# Reading a minibinder's interface with a SnoaL-like protein

The target, a SnoaL-like domain-containing protein from Cyanobacteriota: MNSSPQHPIPADMSREHPNVTLIQTFYTCFNQRDHKGMMRCYHPEIHFSDALFDLNGDAVAAMWYMFCRNAMDLQVILTDAAANEHAGIAHWEATYHFSETGRQVHNIVAAQFDFKAGKIIRHHDDWDFWQWSDMALGATGRFLGWTPVVKNATRKKAGKKLADFIESLSAQETAEYRILGGE

The starting minibinder: MSKEEKRKLRKKHPKPYRKIDKKILKLLKKWLKALEAALSSRGYENSYNRDIIEEAIKMSKEEIEELS

Here is the predicted structure of the unmutated complex.
């Protein structure tokens, strides 16, 4: 629990709920680039969405595996989390170099979660695409990243990069990112 | 929503979609001009950003055609 000023939380949530421990585990694993630990927090029917991705199941696992593999200098800080038995929220930050441009990014994220059977089954990350694109793309992002057309083009390229990543994996590597407990 | 689903919705409820489409079309044409200027002036920092601009131009032209 940090001592900084905290974000308001919904009245039906607590910073002390057991699902907060699940959220904390997820981001601890992400900071350690422990993709298997991250996937143990997820339900096999996980749905993930943010500004660049909208994915289900093993595709979500592949996305996090790709991030862990590509972000050698990644630092992840969870700054707040609250939950009840059905839903949760978090505020977290990532600092890394964007691999495609080599530019440094400090992304500030508000996360929302739904839980089922003690696992995360829905995960939405809300972050500002324009601010991200200014950092990640430079002048292109600063002057054009506010437009929906640049966001959508970036989404298409991000999806292709993930598809290419999945295609590049060996059978052993593919087994390493799958969500445990799935059939 | 798929293109087919969008087209069916516009046929069902044409009045609000016609006004929205005119506003979106104006913005798309403005953004397309800015994107084309950035490409022709080499106002991009690297090949990844050039590819983003080129894809955005392509997508803008496709949507302009659909709304026209």
């Amino acid at each position: 629990m940090n001592s900084s000023p905290q974000h308001p939380i919904p009245a039906d949530m607590s910073r002390e709920h057991p699902n907060v421990t699940l959220i904390q585990t997820f981001y601890t694993c992400f900071n350690q680039r422990d993709h298997k630990g991250m996937m143990r927090c997820y339900h096999p029917e996980i749905h993930f969405s943010d500004a660049l991705f909208d994915l289900n199941g093993d595709a979500v696992a592949a996305m996090w595996y790709m991030f862990c593999r590509n972000a050698m200098d990644l630092q992840v800080i969870l700054t707040d989390a609250a939950a009840n038995e059905h839903a949760g929220i978090a505020h977290w930050e990532a600092t890394y170099h964007f691999s495609e441009t080599g530019r440094q990014v400090h992304n500030i994220v508000a996360a929302q979660f739904d839980f089922k059977a003690g696992k995360i089954i829905r995960h939405h990350d809300d972050w500002d695409f324009w601010q991200w694109s200014d950092m990640a793309l430079g002048a292109t992002g600063r002057f054009l990243g506010w437009t929906p057309v640049v966001k959508n083009a970036t989404r298409k390229k991000a999806g292709k990069k993930l598809a290419d990543f999945i295609e590049s994996l060996s059978a052993q590597e593919t087994a390493e990112y799958r969500i445990l407990g799935g059939e | 929503m798929s293109k087919e689903e969008k087209r069916k919705l516009r046929k069902k409820h044409p009045k609000p979609y016609r006004k929205i489409d005119k506003k979106i079309l104006k913005l798309l044409k403005k953004w397309l001009k800015a994107l084309e200027a950035a490409l022709s002036s080499r106002g991009y920092e690297n090949s990844y950003n050039r590819d983003i601009i080129e894809e955005a131009i392509k997508m803008s032209k496709e949507e302009i055609e659909e709304l026209s």

The target site is largely helical, running from Leu137 to Lys157, with Phe98, Glu100, Thr101 and Arg103 alongside. The binder faces it with helix 2, helix 3 and their connecting loop. Residues numbered 98 or higher are the target's, and every change is in the binder.

All structures and binding effects here come from prediction, not laboratory testing. Each mutant is built from and compared with the incumbent, the best design so far.

## The loop and its flanking helices

Problem: What does Ser41Ala + Gly43Leu do to target engagement?

Solution: Probably stronger engagement, so this mutant becomes the incumbent. Loop residue Gly43 only grazes target Thr140, whereas leucine packs against Ala139 and Phe143, and its backbone hydrogen-bonds to Thr140. Binder Glu45 also gains a salt bridge to Arg103. Position 41 has no lasting contact either way, so the added hydrophobic packing is the likelier cause.

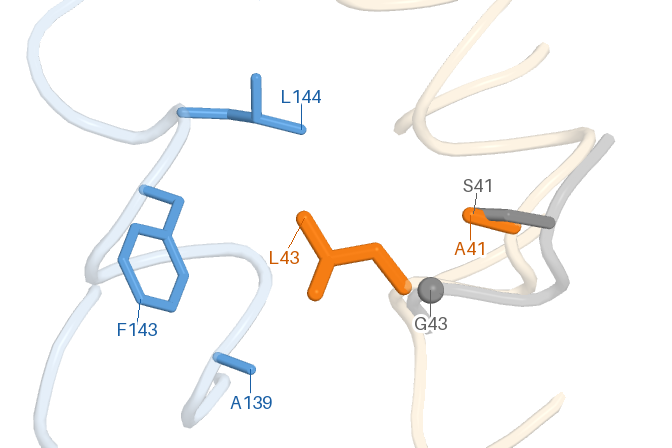
Gly43Leu and Ser41Ala near target Ala139, Phe143 and Leu144, with old side chains gray, new ones orange and target residues blue. Only one of the repeated predictions is pictured each time, with dashes for its possible hydrogen bonds; some don't hold up in repeat predictions, and the text doesn't count them.

Problem: If we make Trp31Thr + Ile53Phe, do we lose affinity?

Solution: Yes, predicted affinity falls sharply, and no reliable complex emerges. In helix 2, Trp31 covers the target from Trp146 to Val149, while Ile53 in helix 3 meets Thr140 and Leu144. Threonine may leave a gap, and phenylalanine may crowd its neighbours.

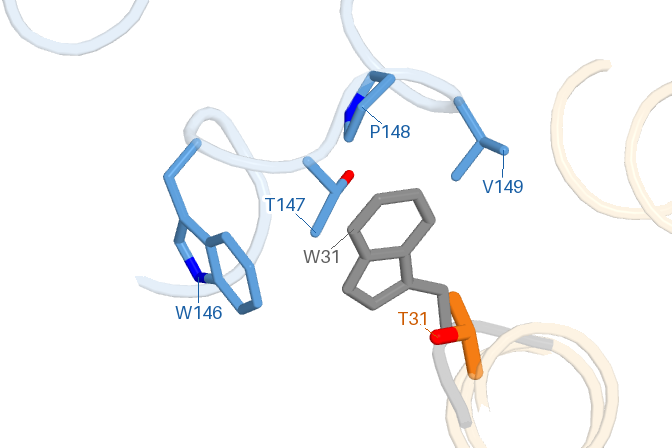
Trp31Thr beside target Trp146, Thr147, Pro148 and Val149.

Problem: Is Leu35Val + Ala56Gln expected to enhance or reduce affinity?

Solution: Expected to reduce it greatly, leaving the binder's placement uncertain. Leu35 in helix 2 merely brushes the target, but Ala56 in helix 3 nestles against Val149 and Val150. A long polar glutamine plausibly fits poorly against those valines.

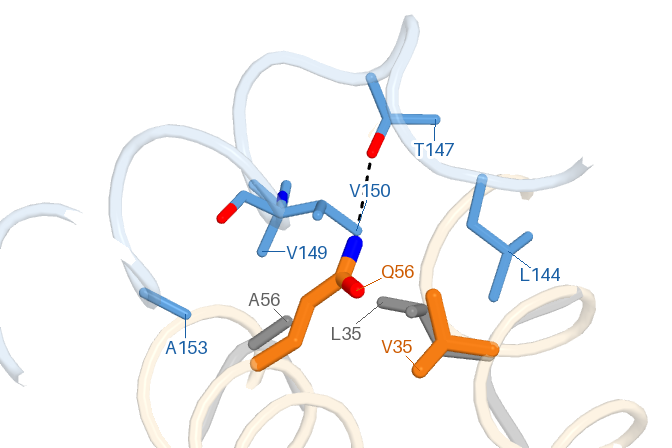
Ala56Gln and Leu35Val with target Leu144, Val149, Val150 and Ala153.

Problem: What verdict would you give Leu43Met + Tyr48Gly?

Solution: Very unfavourable; modelled binding drops, with no dependable pose. Methionine keeps position 43 hydrophobic, but glycine removes the ring that rests on target Phe98, Glu100, Leu137 and Lys157. It may also loosen helix 3, making it the stronger suspect.

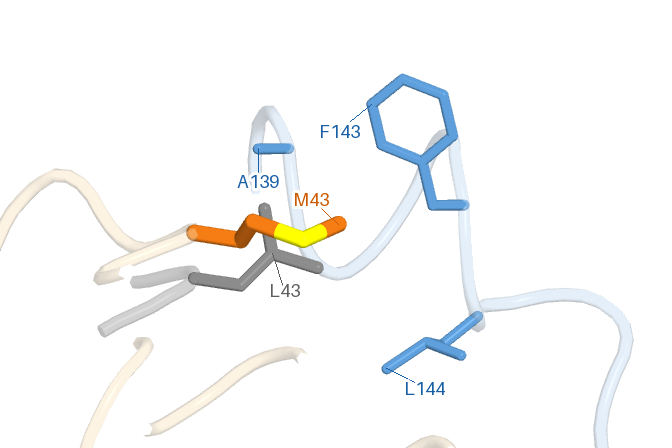
Leu43Met near target Ala139, Phe143 and Leu144.

## Along helix 3

Problem: Should Leu28Phe + Ala56Asn keep, gain or lose binding?

Solution: It is predicted to lose heavily and has no convincing pose. Leu28 in helix 2 hardly reaches target Val149. Asparagine, though shorter than glutamine, again puts a polar amide where Ala56 meets the valines, which may be the trouble.

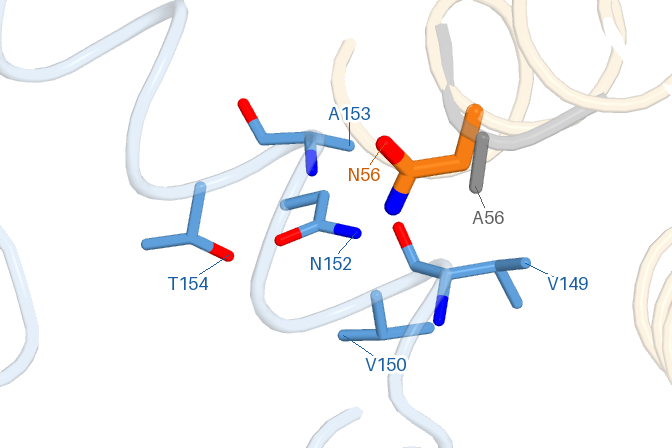
Ala56Asn overlaid on the incumbent's pose, near target Val149, Val150 and Ala153.

Problem: Does Asn46Ser + Asp51Glu hold the target more firmly than the incumbent does?

Solution: No, about as firmly in the prediction, so the incumbent stays. Loop position 46 skims target Thr101 with either small polar residue. At 51, glutamate preserves aspartate's packing and salt bridge with Lys157.

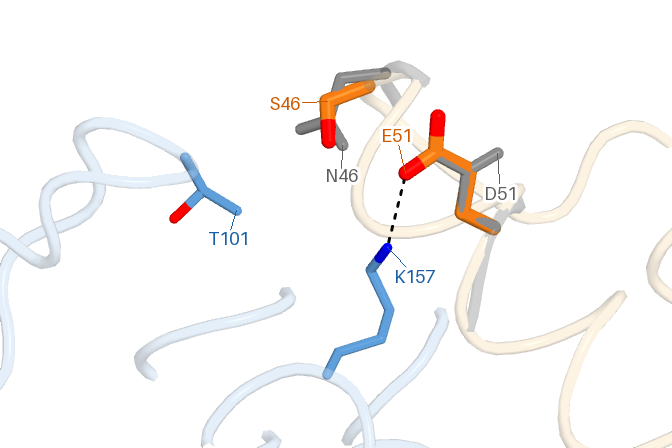
Asp51Glu and Asn46Ser with target Lys157 and Thr101.

Problem: How does Glu45Asp + Tyr48Ile affect target engagement?

Solution: Probably much weaker engagement. Aspartate retains the salt bridge to target Arg103, but isoleucine keeps only Glu100 among tyrosine's partners, and binder Asp51 loses its bridge to Lys157. A branched side chain seems a poor substitute for the broad ring.

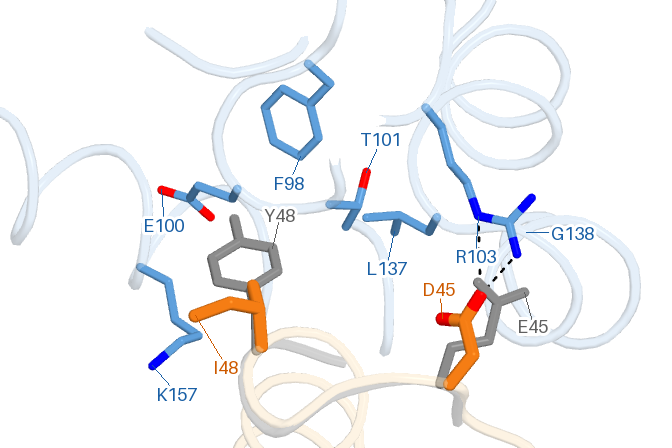
Tyr48Ile and Glu45Asp among target Phe98, Glu100, Arg103, Leu137 and Lys157.

Problem: If we make Ala38Asn + Ile52Phe, does affinity drop?

Solution: Yes, steeply in the model, which cannot place the binder with confidence. Ala38 in helix 2 only just reaches target Leu144, while Ile52 tucks against Leu137 and Lys157. An aromatic ring may be too bulky there.

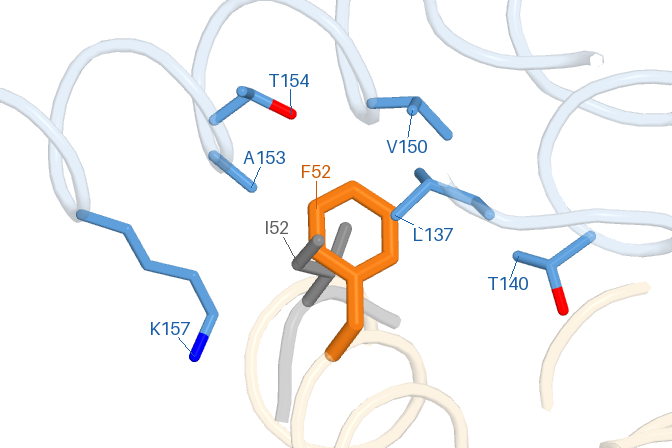
Ile52Phe among target Leu137, Thr140, Ala153, Thr154 and Lys157.

Problem: Is Ile24Glu + Asn49Gly expected to enhance or reduce affinity?

Solution: Expected to enhance it, and both changes enter the incumbent. Position 24 in helix 2 makes no sustained target contact before or after. Asn49 packs against target Leu137 and Thr140 and hydrogen-bonds to Leu137's backbone; glycine instead bonds to Thr140 through its own backbone.

Binder Leu35 now packs on Val149, and Glu45 on Gly138 and Ala139. However, Leu43 gives up Ala139 and its Thr140 bond, and Asp51 loses its salt bridge. Glycine may let the binder settle differently, but these trades do not clearly explain the gain.

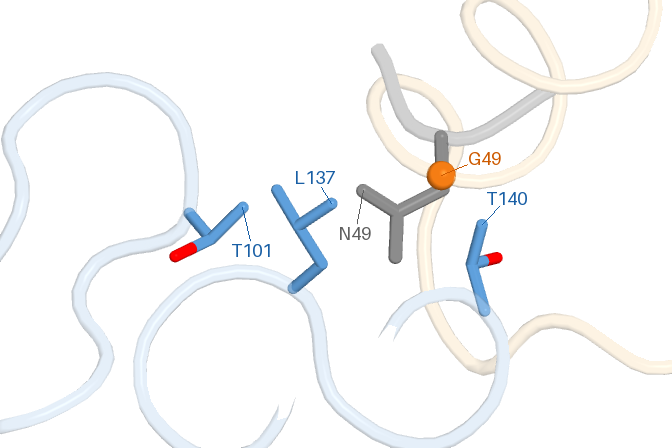
Asn49Gly near target Thr101, Leu137 and Thr140.

Problem: What is the verdict on Asn46Tyr + Ala56Pro?

Solution: Strongly unfavourable; predicted binding falls and the pose becomes unreliable. Asn46 now packs on target Thr101 and hydrogen-bonds to Leu137's backbone, an arrangement tyrosine may not fit. Proline, lacking a backbone NH, could distort helix 3 where Ala56 meets Val149.

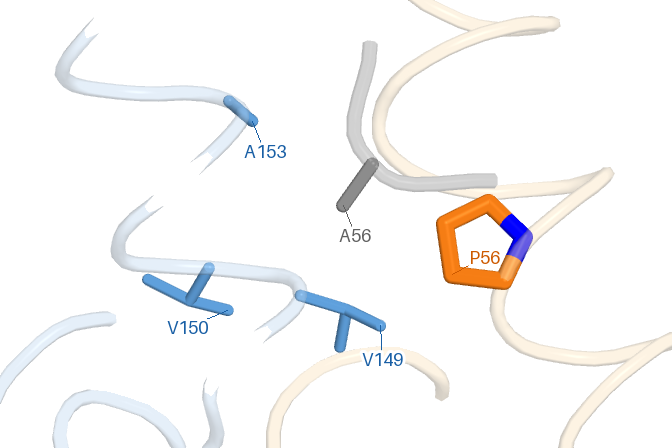
Ala56Pro overlaid on the incumbent's pose, beside target Val149, Val150 and Ala153.

Problem: Would Ile53Met + Ala56Arg keep, gain or lose binding?

Solution: It is likely to lose a great deal, with no trustworthy complex predicted. Methionine replaces a branched contact against target Thr140 and Leu144, while arginine brings bulk and charge to Val149. Position 56 seems to have little room, although none of its changes comes alone.

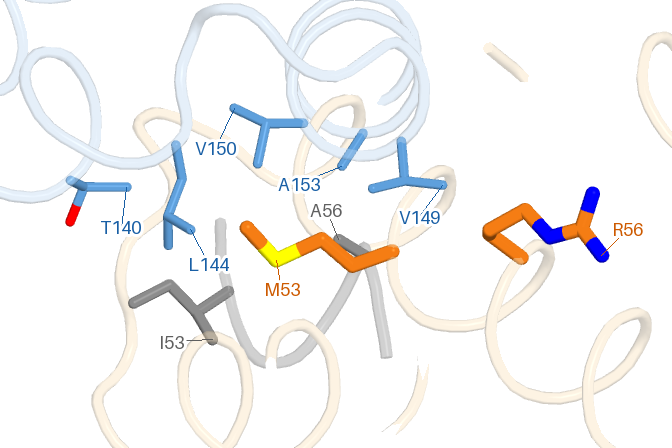
Ala56Arg and Ile53Met overlaid on the incumbent's pose, with target Thr140, Leu144, Val149 and Val150.

Problem: Does Asp51Glu + Met59Phe bind more firmly than the incumbent?

Solution: No, it is modelled as about equally firm and is not kept. The longer glutamate restores the salt bridge to target Lys157. Phenylalanine at 59 keeps Asn152 but trades Ala153 and Lys156 for Val149. Binder Arg18 and Trp31 add contacts while Leu35 loses Val149, apparently with no net benefit.

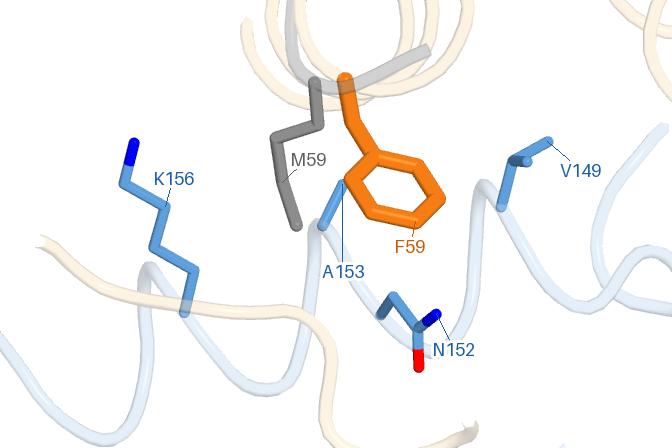
Met59Phe with target Val149, Asn152, Ala153 and Lys156.

## Where the loop meets helix 3

Problem: What does Glu45Ile + Ile52Tyr mean for target engagement?

Solution: Probably far weaker engagement, without a credible pose. Isoleucine at 45 cannot form glutamate's salt bridge to target Arg103. Ile52 fits among Thr140, Ala153, Thr154 and Lys157, where tyrosine, like phenylalanine, may be oversized.

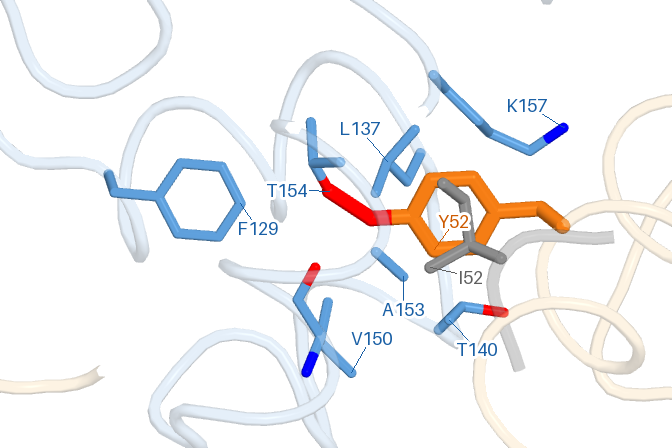
Ile52Tyr among target Leu137, Thr140, Ala153, Thr154 and Lys157.

Problem: If we make Glu45Phe + Ile52Thr, do we lose affinity?

Solution: Yes, the predicted loss is large. Phe45 keeps target Ala139 but loses Arg103 and Gly138, and the smaller, polar Thr52 retains only Lys157. Binder Lys15, Tyr17 and Arg18 pick up contacts without compensating. Position 52 appears sensitive to shrinking as well as growing.

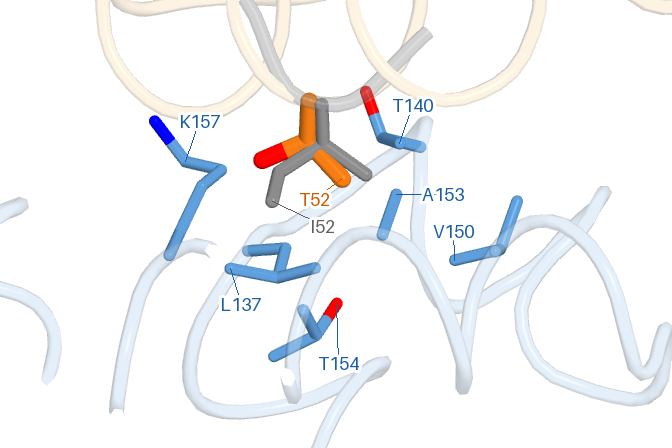
Ile52Thr near target Thr140, Ala153, Thr154 and Lys157.

Problem: Is Glu45Trp + Tyr48Ala expected to enhance or reduce affinity?

Solution: Expected to reduce it. Trp45 rests on target Ala139 with no bridge to Arg103, and Ala48 only grazes Glu100 and Thr101, though binder Glu55 gains packing on Lys157. The contacts do not explain why this setback is milder than that of the Tyr48Ile mutant.

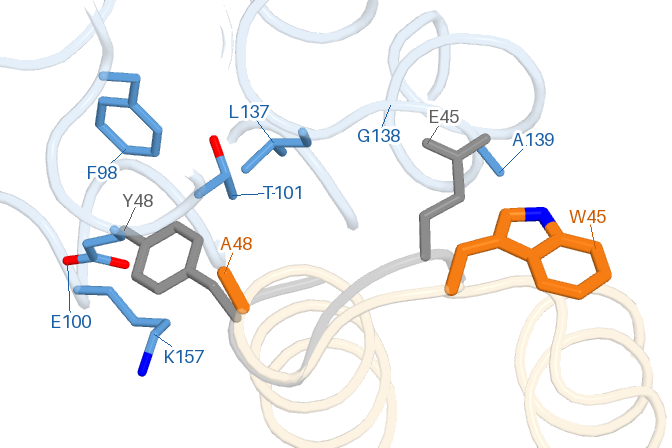
Tyr48Ala and Glu45Trp with target Phe98, Glu100, Thr101, Leu137 and Ala139.

## The edges of the interface

Problem: How would you judge Trp31Lys + Tyr48Phe?

Solution: Unfavourable; computed binding goes down. Lysine abandons tryptophan's packing on target Pro148 and Val149. Phenylalanine keeps all of tyrosine's partners except Lys157, which points towards position 31, though the missing hydroxyl may contribute. New hydrogen bonds from binder Leu43 and Glu45 do not make up the difference.

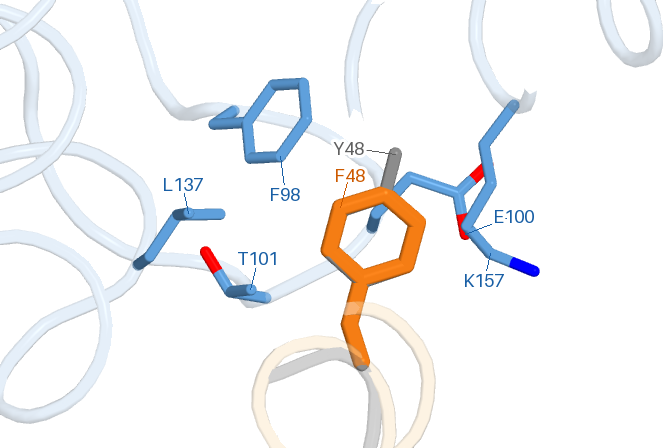
Tyr48Phe among target Phe98, Glu100, Thr101, Leu137 and Lys157.

Problem: Will Asn46Trp + Ile53Leu keep, gain or lose binding?

Solution: It is predicted to lose binding. Trp46 packs on target Thr101 and Arg103, and its hydrogen bond goes to Thr101's backbone instead of Leu137's. Leu53 keeps Thr140 but misses Leu144. Binder Leu43 regains contacts, yet Glu45's salt bridge and Gly49's hydrogen bond vanish, perhaps because the bulky ring shifts the loop.

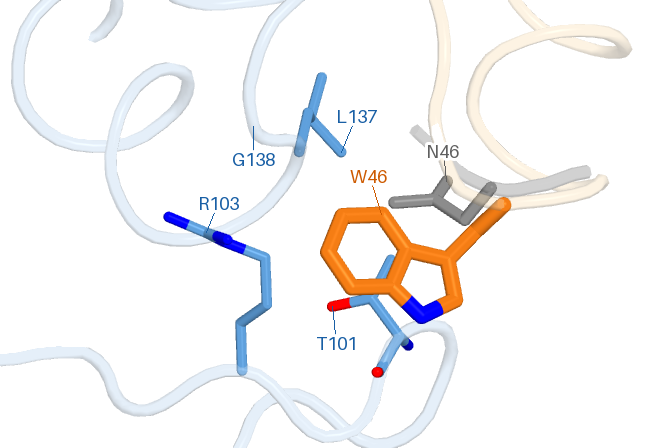
Asn46Trp near target Thr101, Arg103, Leu137 and Gly138.

## The whole interface

The best design carries Ile24Glu + Ser41Ala + Gly43Leu + Asn49Gly. It is predicted to bind far better than the start, with a confidently modelled interface.

Its sequence: MSKEEKRKLRKKHPKPYRKIDKKELKLLKKWLKALEAALSARLYENSYGRDIIEEAIKMSKEEIEELS

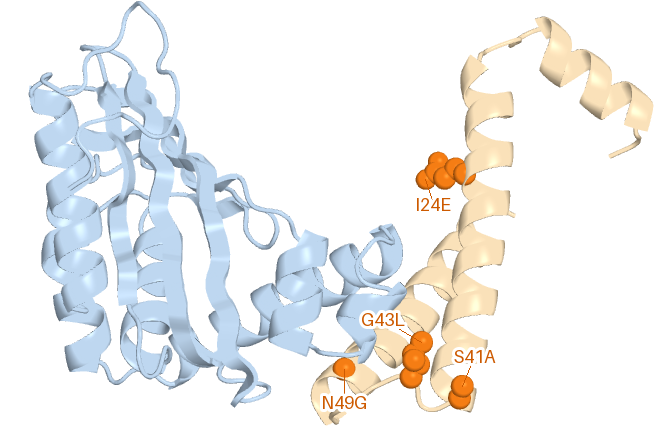
The final complex, with the target pale blue, the binder pale orange and side chains that differ from the start as orange spheres.

Because the changes come in pairs, each position's preference is an inference. The predictions favour a close-fitting helix 3: tyrosine at 48 across target Phe98, Glu100 and Leu137, glycine at 49 by Thr140, isoleucines at 52 and 53, and a small alanine at 56 against Val149. Binder Glu55 pairs with Lys156 throughout the start and finish, but its importance is untested.

Around that helix, they favour tryptophan at 31 on target Pro148 and Val149, leucine at 43 on Phe143, glutamate at 45 facing Arg103, and a small polar residue at 46. Position 51 appears to accept either acid, and 59 either methionine or phenylalanine. They argue against aromatic rings at 46, 52 or 53, bulk, polarity or proline at 56, and giving up the rings at 31 and 48 or the charge at 45.